Nanobody design against an ACB domain-containing protein

This site on an ACB domain-containing protein mixes oily and charged chemistry. Its helices expose leucines and aromatic rings among lysines and acidic side chains, so a binder has to cover nonpolar surface without stranding the nearby charges away from water.

Target sequence: MSLEQRFEDAAERVKTLTKRPTDLELLELYALFKQATVGDVNTGRPGMFDLKGKAKWDMWNNKKGTSKEEAMEAYIKLVDKLLEMYKDEEEEEE

Starting nanobody: QVQLQESGGGLEQPGGSLRLSCATSGVSSNFLEIGWYRQAPGKQRELVATFMIGDIKFYADFVEGRFTISRDNAKNTVYLQMNGLRPEDTAVYYCHAELWKRSESSSADYWGQGTQVTVSS

A model of the two together, with the target as the first chain:
Amino acid sequence: MSLEQRFEDAAERVKTLTKRPTDLELLELYALFKQATVGDVNTGRPGMFDLKGKAKWDMWNNKKGTSKEEAMEAYIKLVDKLLEMYKDEEEEEE
Amino acid sequence: QVQLQESGGGLEQPGGSLRLSCATSGVSSNFLEIGWYRQAPGKQRELVATFMIGDIKFYADFVEGRFTISRDNAKNTVYLQMNGLRPEDTAVYYCHAELWKRSESSSADYWGQGTQVTVSS
Repeated sequence: MSLEQRFEDAAERVKTLTKRPTDLELLELYALFKQATVGDVNTGRPGMFDLKGKAKWDMWNNKKGTSKEEAMEAYIKLVDKLLEMYKDEEEEEE
Repeated sequence: QVQLQESGGGLEQPGGSLRLSCATSGVSSNFLEIGWYRQAPGKQRELVATFMIGDIKFYADFVEGRFTISRDNAKNTVYLQMNGLRPEDTAVYYCHAELWKRSESSSADYWGQGTQVTVSS
């Protein structure tokens, strides 16, 4: 599969998470997705936001300088990590 | 064409409940976010609750478990159930969708016209 196909596949697979990621994990997924699809933050700072809205923009801004291809790889790795991590929590213990 | 139409706003007493609805059209399942923002008089627009990554719910801290976002894909409708309303929840509530536009190297934001929620003190 091409990198773009693997990225799109990861975006569908992450929807199958059986447990809710932490807010930080969600913000990281959002930021990598934006960096992968849009690139560096290219909007002026959104109007003054509450803490959550600012956290979203700040997390994306922190990815500045990461190529779209690098962001796609990082997104795929994060999705794979989250799917395995929550699967292990449910299936561990023998 | 993307269209977002809110309804369900109104006047409530503190501690009361309201359910907001957002009828969507032209919104596929390929959104980055779909949910609710609000803007109180003299304040900036702020996130209330949104779906991220398809079905994952993301809430502002001030919600404190009082509001629940949900959606019915068969009806193309997103809901905000608001319980324990407080006077500080008074605002115009906007339905919002952020859609991925790969070919333009951007996302696009779409907003409804808003529905007024007023909680009397």

None of these binders has been made or assayed, and all structures and outcomes are computed. Residues are numbered sequentially along each chain, not by an antibody scheme.

At the start, the binder's CDR2 lies against target L26, L27, L29 and Y30, while its CDR3 reaches target E8, F33 and K34. Binder E33 in CDR1 and Y37 in the framework meet target K56. Each step mutates the best design so far and is compared with it.

Step 1. If N30E and I56F are made, the binder is predicted to bind the target better. In CDR1, N30 only grazes target E12, whereas E30 forms a salt bridge with target K15, though it sits near the like-charged E12. In CDR2, F56 keeps the isoleucine's contacts with target P21 and L26 and extends to L17 and R20. Either the ion pair or the broader nonpolar cover could be responsible. Both mutations are carried forward.

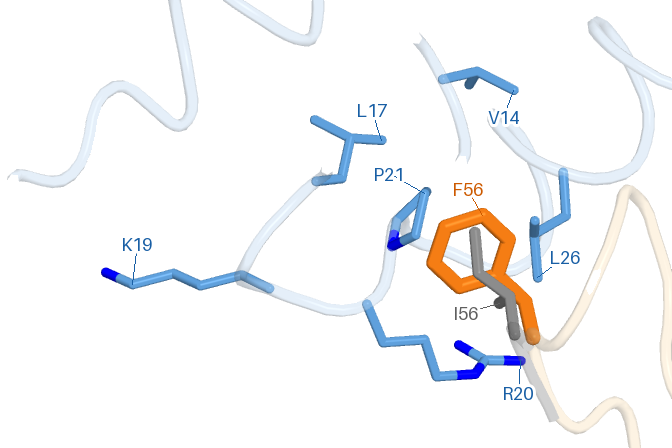
I56F near target L17, R20, P21 and L26, with the old side chain in gray, the new one in orange and target residues in blue. These views use one predicted model apiece and draw its polar contacts as dashes; only those that persist from model to model count as bonds in the text.

Step 2. Were the binder to take on K57S and Y59R, the expected result would be essentially no change in binding. CDR2 position 57 hydrogen-bonds to target R20 through the backbone, which serine does as readily as lysine. Binder position 59 stays at the fringe of target K52. Neither mutation is kept.

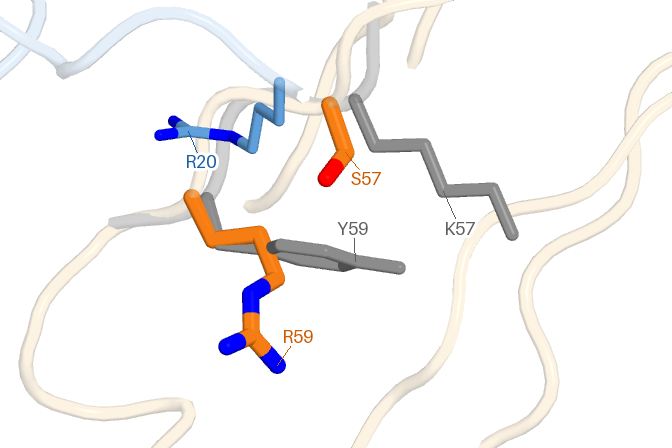
K57S and Y59R, with target R20.

Step 3. Once F58K and S107R are made, the predicted interaction is severely undermined. Binder F58 normally rests against target D23, L27 and K52, and S107 in CDR3 hydrogen-bonds to target K34. The variant has no reliable pose, so its contacts are unknown. Losing the ring, or bringing positive charges toward target lysines, may be the cause. Both are dropped.

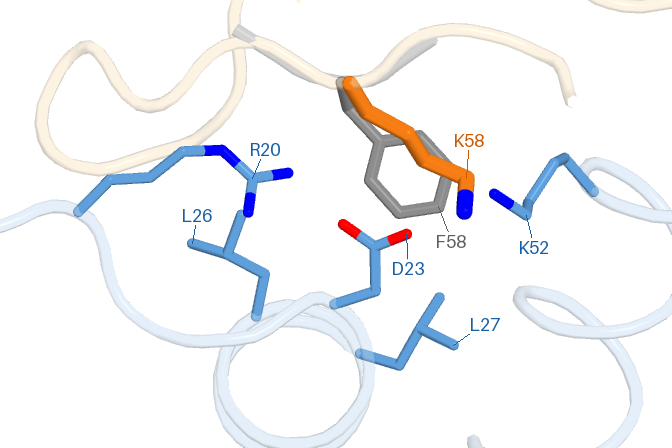
F58K laid onto the earlier design's pose, near target D23, L27 and K52.

Step 4. With E33W and G54E, modelled engagement of the target falls sharply, and no dependable pose emerges. Tryptophan cannot replace the salt bridge from binder E33 to target K56, and glutamate adds bulk and charge where a CDR2 glycine skims target K15. Their effects cannot be separated, and the pair is discarded.

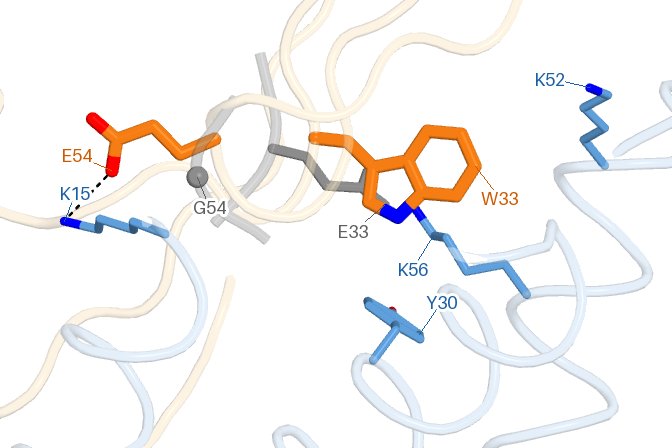
E33W and G54E, with target K15, Y30, K52 and K56.

Step 5. If W100Y is made, the binder is expected to bind about equally well. The CDR3 tryptophan lies against target E8, A11 and F33. Tyrosine still meets F33, reaches target T37 and hydrogen-bonds to E8, which suggests that either aromatic ring can cover this patch. W100 stays.

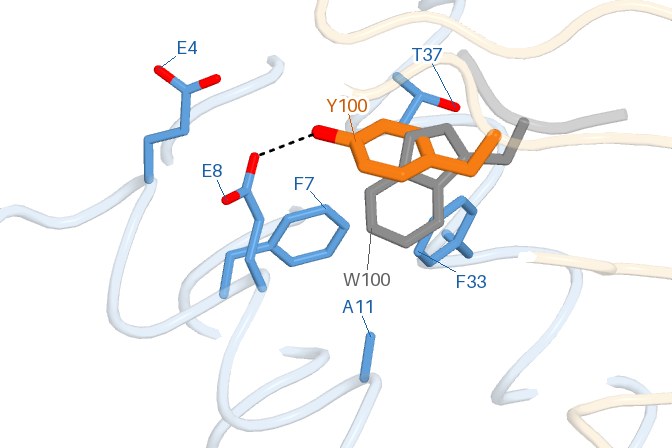
W100Y among target E8, A11, F33 and T37.

Step 6. Were the binder to adopt K57T, predicted binding would remain about the same. The backbone hydrogen bond to target R20 survives again, so the side chain seems to matter little. Elsewhere, binder R102 gives up its salt bridge to target E12 and leans on E8. The mutation is not retained at this step.

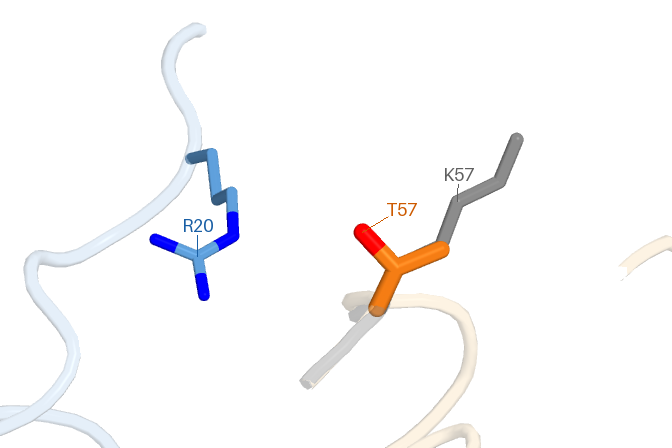
K57T beside target R20.

Step 7. Once E33R, F56L, F58Y and S105R are made, the computed interaction is far weaker, with no trustworthy pose. Arginine reverses the charge facing target K56, leucine shrinks the cover over target P21 and L26, and tyrosine adds a hydroxyl to the ring beside target L27. In CDR3, S105 has only glancing contact with target T37 and V38. The charge reversal is a plausible culprit but is not isolated. All are dropped.

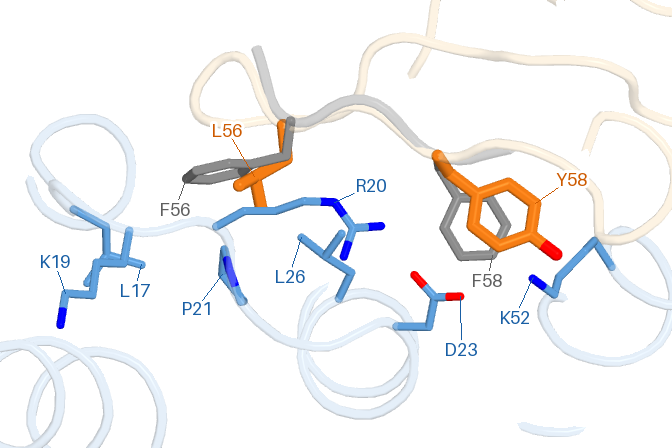
F56L and F58Y laid onto the earlier design's pose, near target P21, D23, L26 and K52.

Step 8. Predicted engagement by the I53M variant is essentially unchanged. The CDR2 isoleucine sits against target V14, L29 and Y30. Methionine lets go of V14 but reaches target F33 and Y75, apparently an even trade within one hydrophobic pocket. I53 stays.

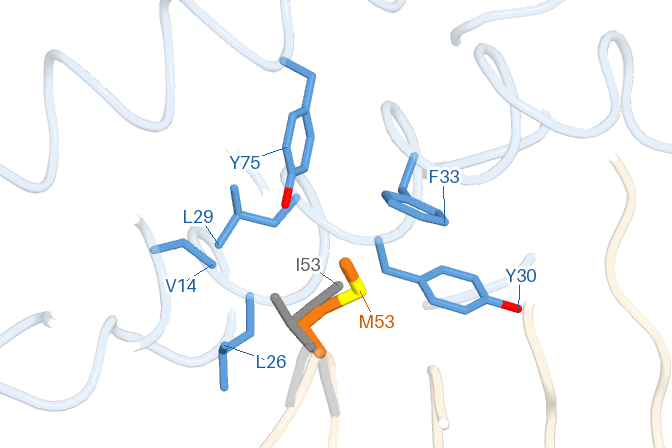
I53M among target V14, L29, Y30, F33 and Y75.

Step 9. If Y59F is made, the binder should bind about equally well in the model. The tyrosine hardly meets target K52, and the phenylalanine gains a backbone hydrogen bond to it. Neither that bond nor the missing hydroxyl appears to count for much, and the mutation is set aside.

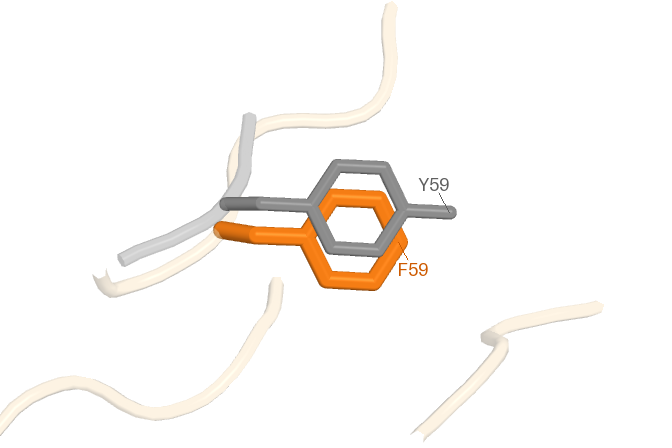
Y59F, with no target residue close enough to be drawn.

Step 10. Were the binder to take on G54S, no appreciable change in binding would be expected. Serine settles against target K15, which glycine only brushes. There seems to be room for a small side chain but little reward for it, so G54 stays.

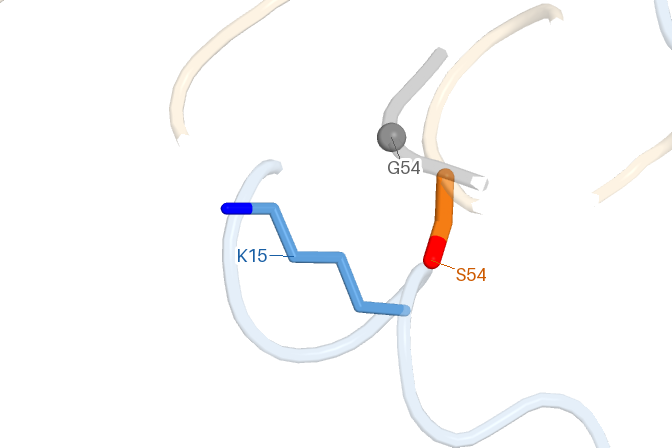
G54S beside target K15.

Step 11. Once E33G, F56N, F58Y and Y59V are made, the predicted interaction is badly undermined and the pose is uncertain. Glycine removes the acid that pairs with target K56, and asparagine puts a small polar group where binder F56 covers target L17, P21 and L26. Either could be costly, as could the accompanying changes near target K52. None is kept.

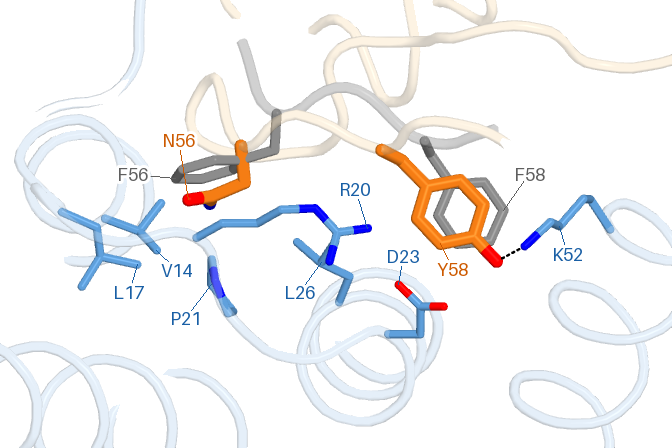
F56N and F58Y, with target L17, P21, D23, L26 and K52.

Step 12. With F58D and S105K, modelled engagement wanes. Binder D58 forms salt bridges with target R20 and K52, but loses the ring's contact with L27 and lies near the like-charged D23. Binder K105 pairs with target E4. Meanwhile, the framework bonds from Y37 to target K56 and from D61 to target K52 disappear. The new ion pairs seem not to repay these losses, and both mutations are dropped.

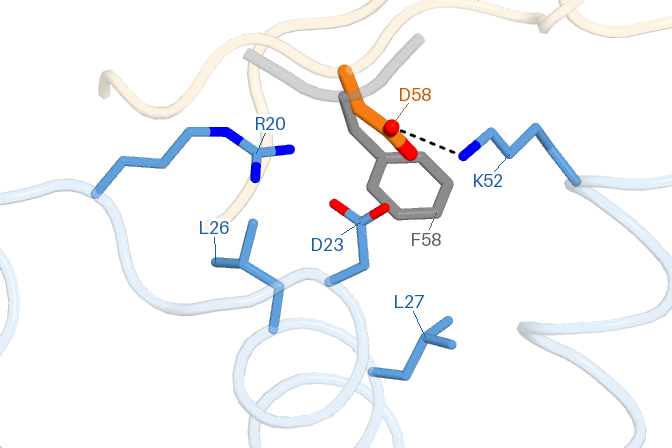
F58D among target R20, D23, L27 and K52.

Step 13. If E33R and S105A are made, the binder is predicted to bind far worse. R33 still touches target Y30, but the salt bridge to target K56 is gone, as is the hydrogen bond from binder Y37 to that lysine. Binder position 105 is peripheral before and after, so the charge reversal is the likelier cause. Neither is kept.

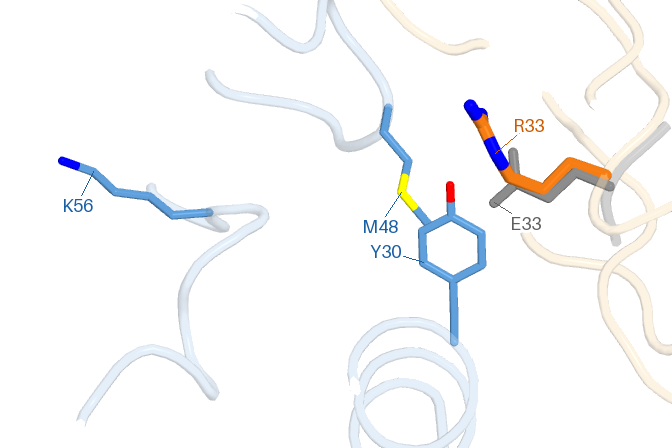
E33R near target Y30, M48 and K56.

Step 14. Were the binder to adopt R102K, computed binding would be about the same. The CDR3 arginine forms a salt bridge with target E12, while lysine only skirts E8. As in step 6, that bridge appears dispensable, perhaps because water competes for it. R102 stays.

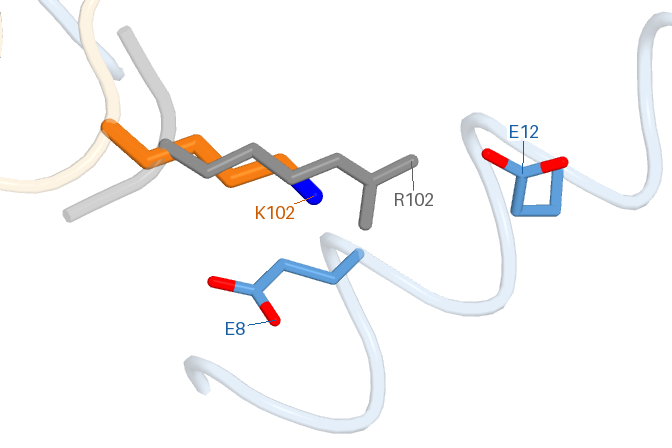
R102K near target E8 and E12.

Step 15. Once E30I, K57T, S105K and S107V are made, the predicted interaction is strengthened. Binder I30 gives up the salt bridge to target K15, removes the like-charge pairing with E12, and nestles against target A11, E12 and F33. Binder V107 trades a hydrogen bond to target K34 for contact with F33 and V38. Binder T57 keeps the backbone bond to target R20, and K105 just grazes target T37. Since K57T alone is neutral, added nonpolar cover around target F33 is a reasonable, unproven explanation. All four are carried forward.

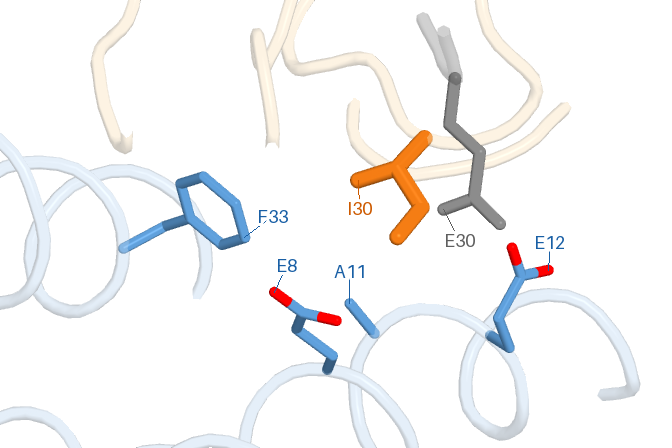
E30I near target E8, A11, E12 and F33, with the old binder laid onto the new pose.

Step 16. With M52W, I53W, T57E and F58Y, predicted engagement declines. Binder W52 moves from the methionine's contact with target Y30 to L26, L27, K52 and K56, and W53 reaches target F33 and Y75. Binder E57 keeps the backbone bond, but Y58 retains only target K52. Framework contacts with target G47, D50 and K56 are lost, suggesting that the larger rings displace their neighbors. The set is discarded.

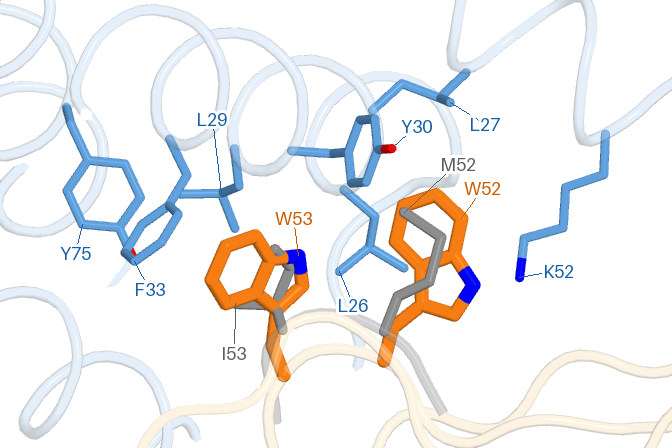
I53W and M52W among target L26, L27, L29, Y30, F33, K52 and Y75.

Step 17. If Y59Q is made, the binder is expected to bind better. Glutamine, like tyrosine, remains at the edge of target K52, and the only new contact is between binder M52 and target L27. The contacts do not clearly explain the gain. The mutation is kept.

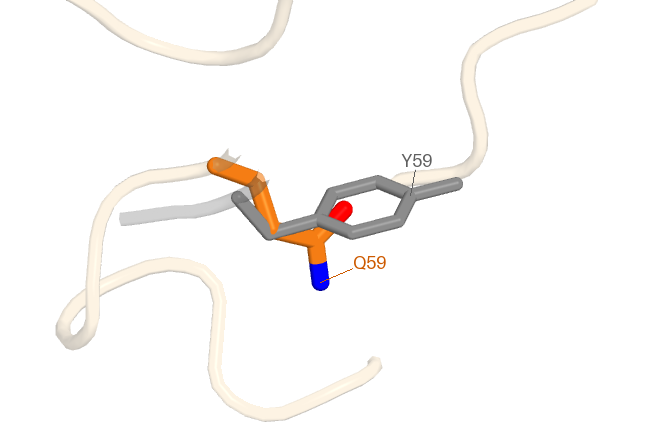
Y59Q, with no target residue near enough to be shown.

The best design overall comes from step 17 and differs from the start by N30I, I56F, K57T, Y59Q, S105K and S107V. It is predicted to bind far better than the starting nanobody, with a confidently modelled interface.

Final sequence: QVQLQESGGGLEQPGGSLRLSCATSGVSSIFLEIGWYRQAPGKQRELVATFMIGDFTFQADFVEGRFTISRDNAKNTVYLQMNGLRPEDTAVYYCHAELWKRSEKSVADYWGQGTQVTVSS

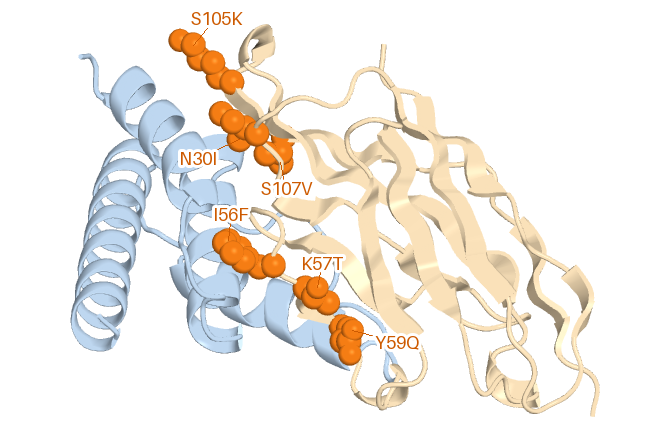
The final complex, with the target in pale blue, the binder in pale orange and the side chains that differ from the start as orange spheres.

For this target, the predictions favor nonpolar cover over two patches. Binder M52, I53, F56 and F58 spread across the one running from target L17 and P21 to L26, L27, L29 and Y30. Binder I30, L32, W100 and V107 surround target F33. Methionine serves about as well at binder position 53, and tyrosine at 100.

The favored designs also give the target's lysines acidic partners: binder E33 for target K56, supported by binder Y37, binder E98 for target K34, and binder D61 for target K52. Binder position 57 works through its backbone and accepts lysine, serine or threonine. Glutamine is preferred at 59, for unclear reasons.

The predictions argue against replacing binder E33 or F58, since every variant that does so fares worse, although always alongside other mutations. With the same caveat, they discourage shrinking binder F56, crowding positions 52 and 53 with tryptophans, and trading nonpolar contact for extra salt bridges.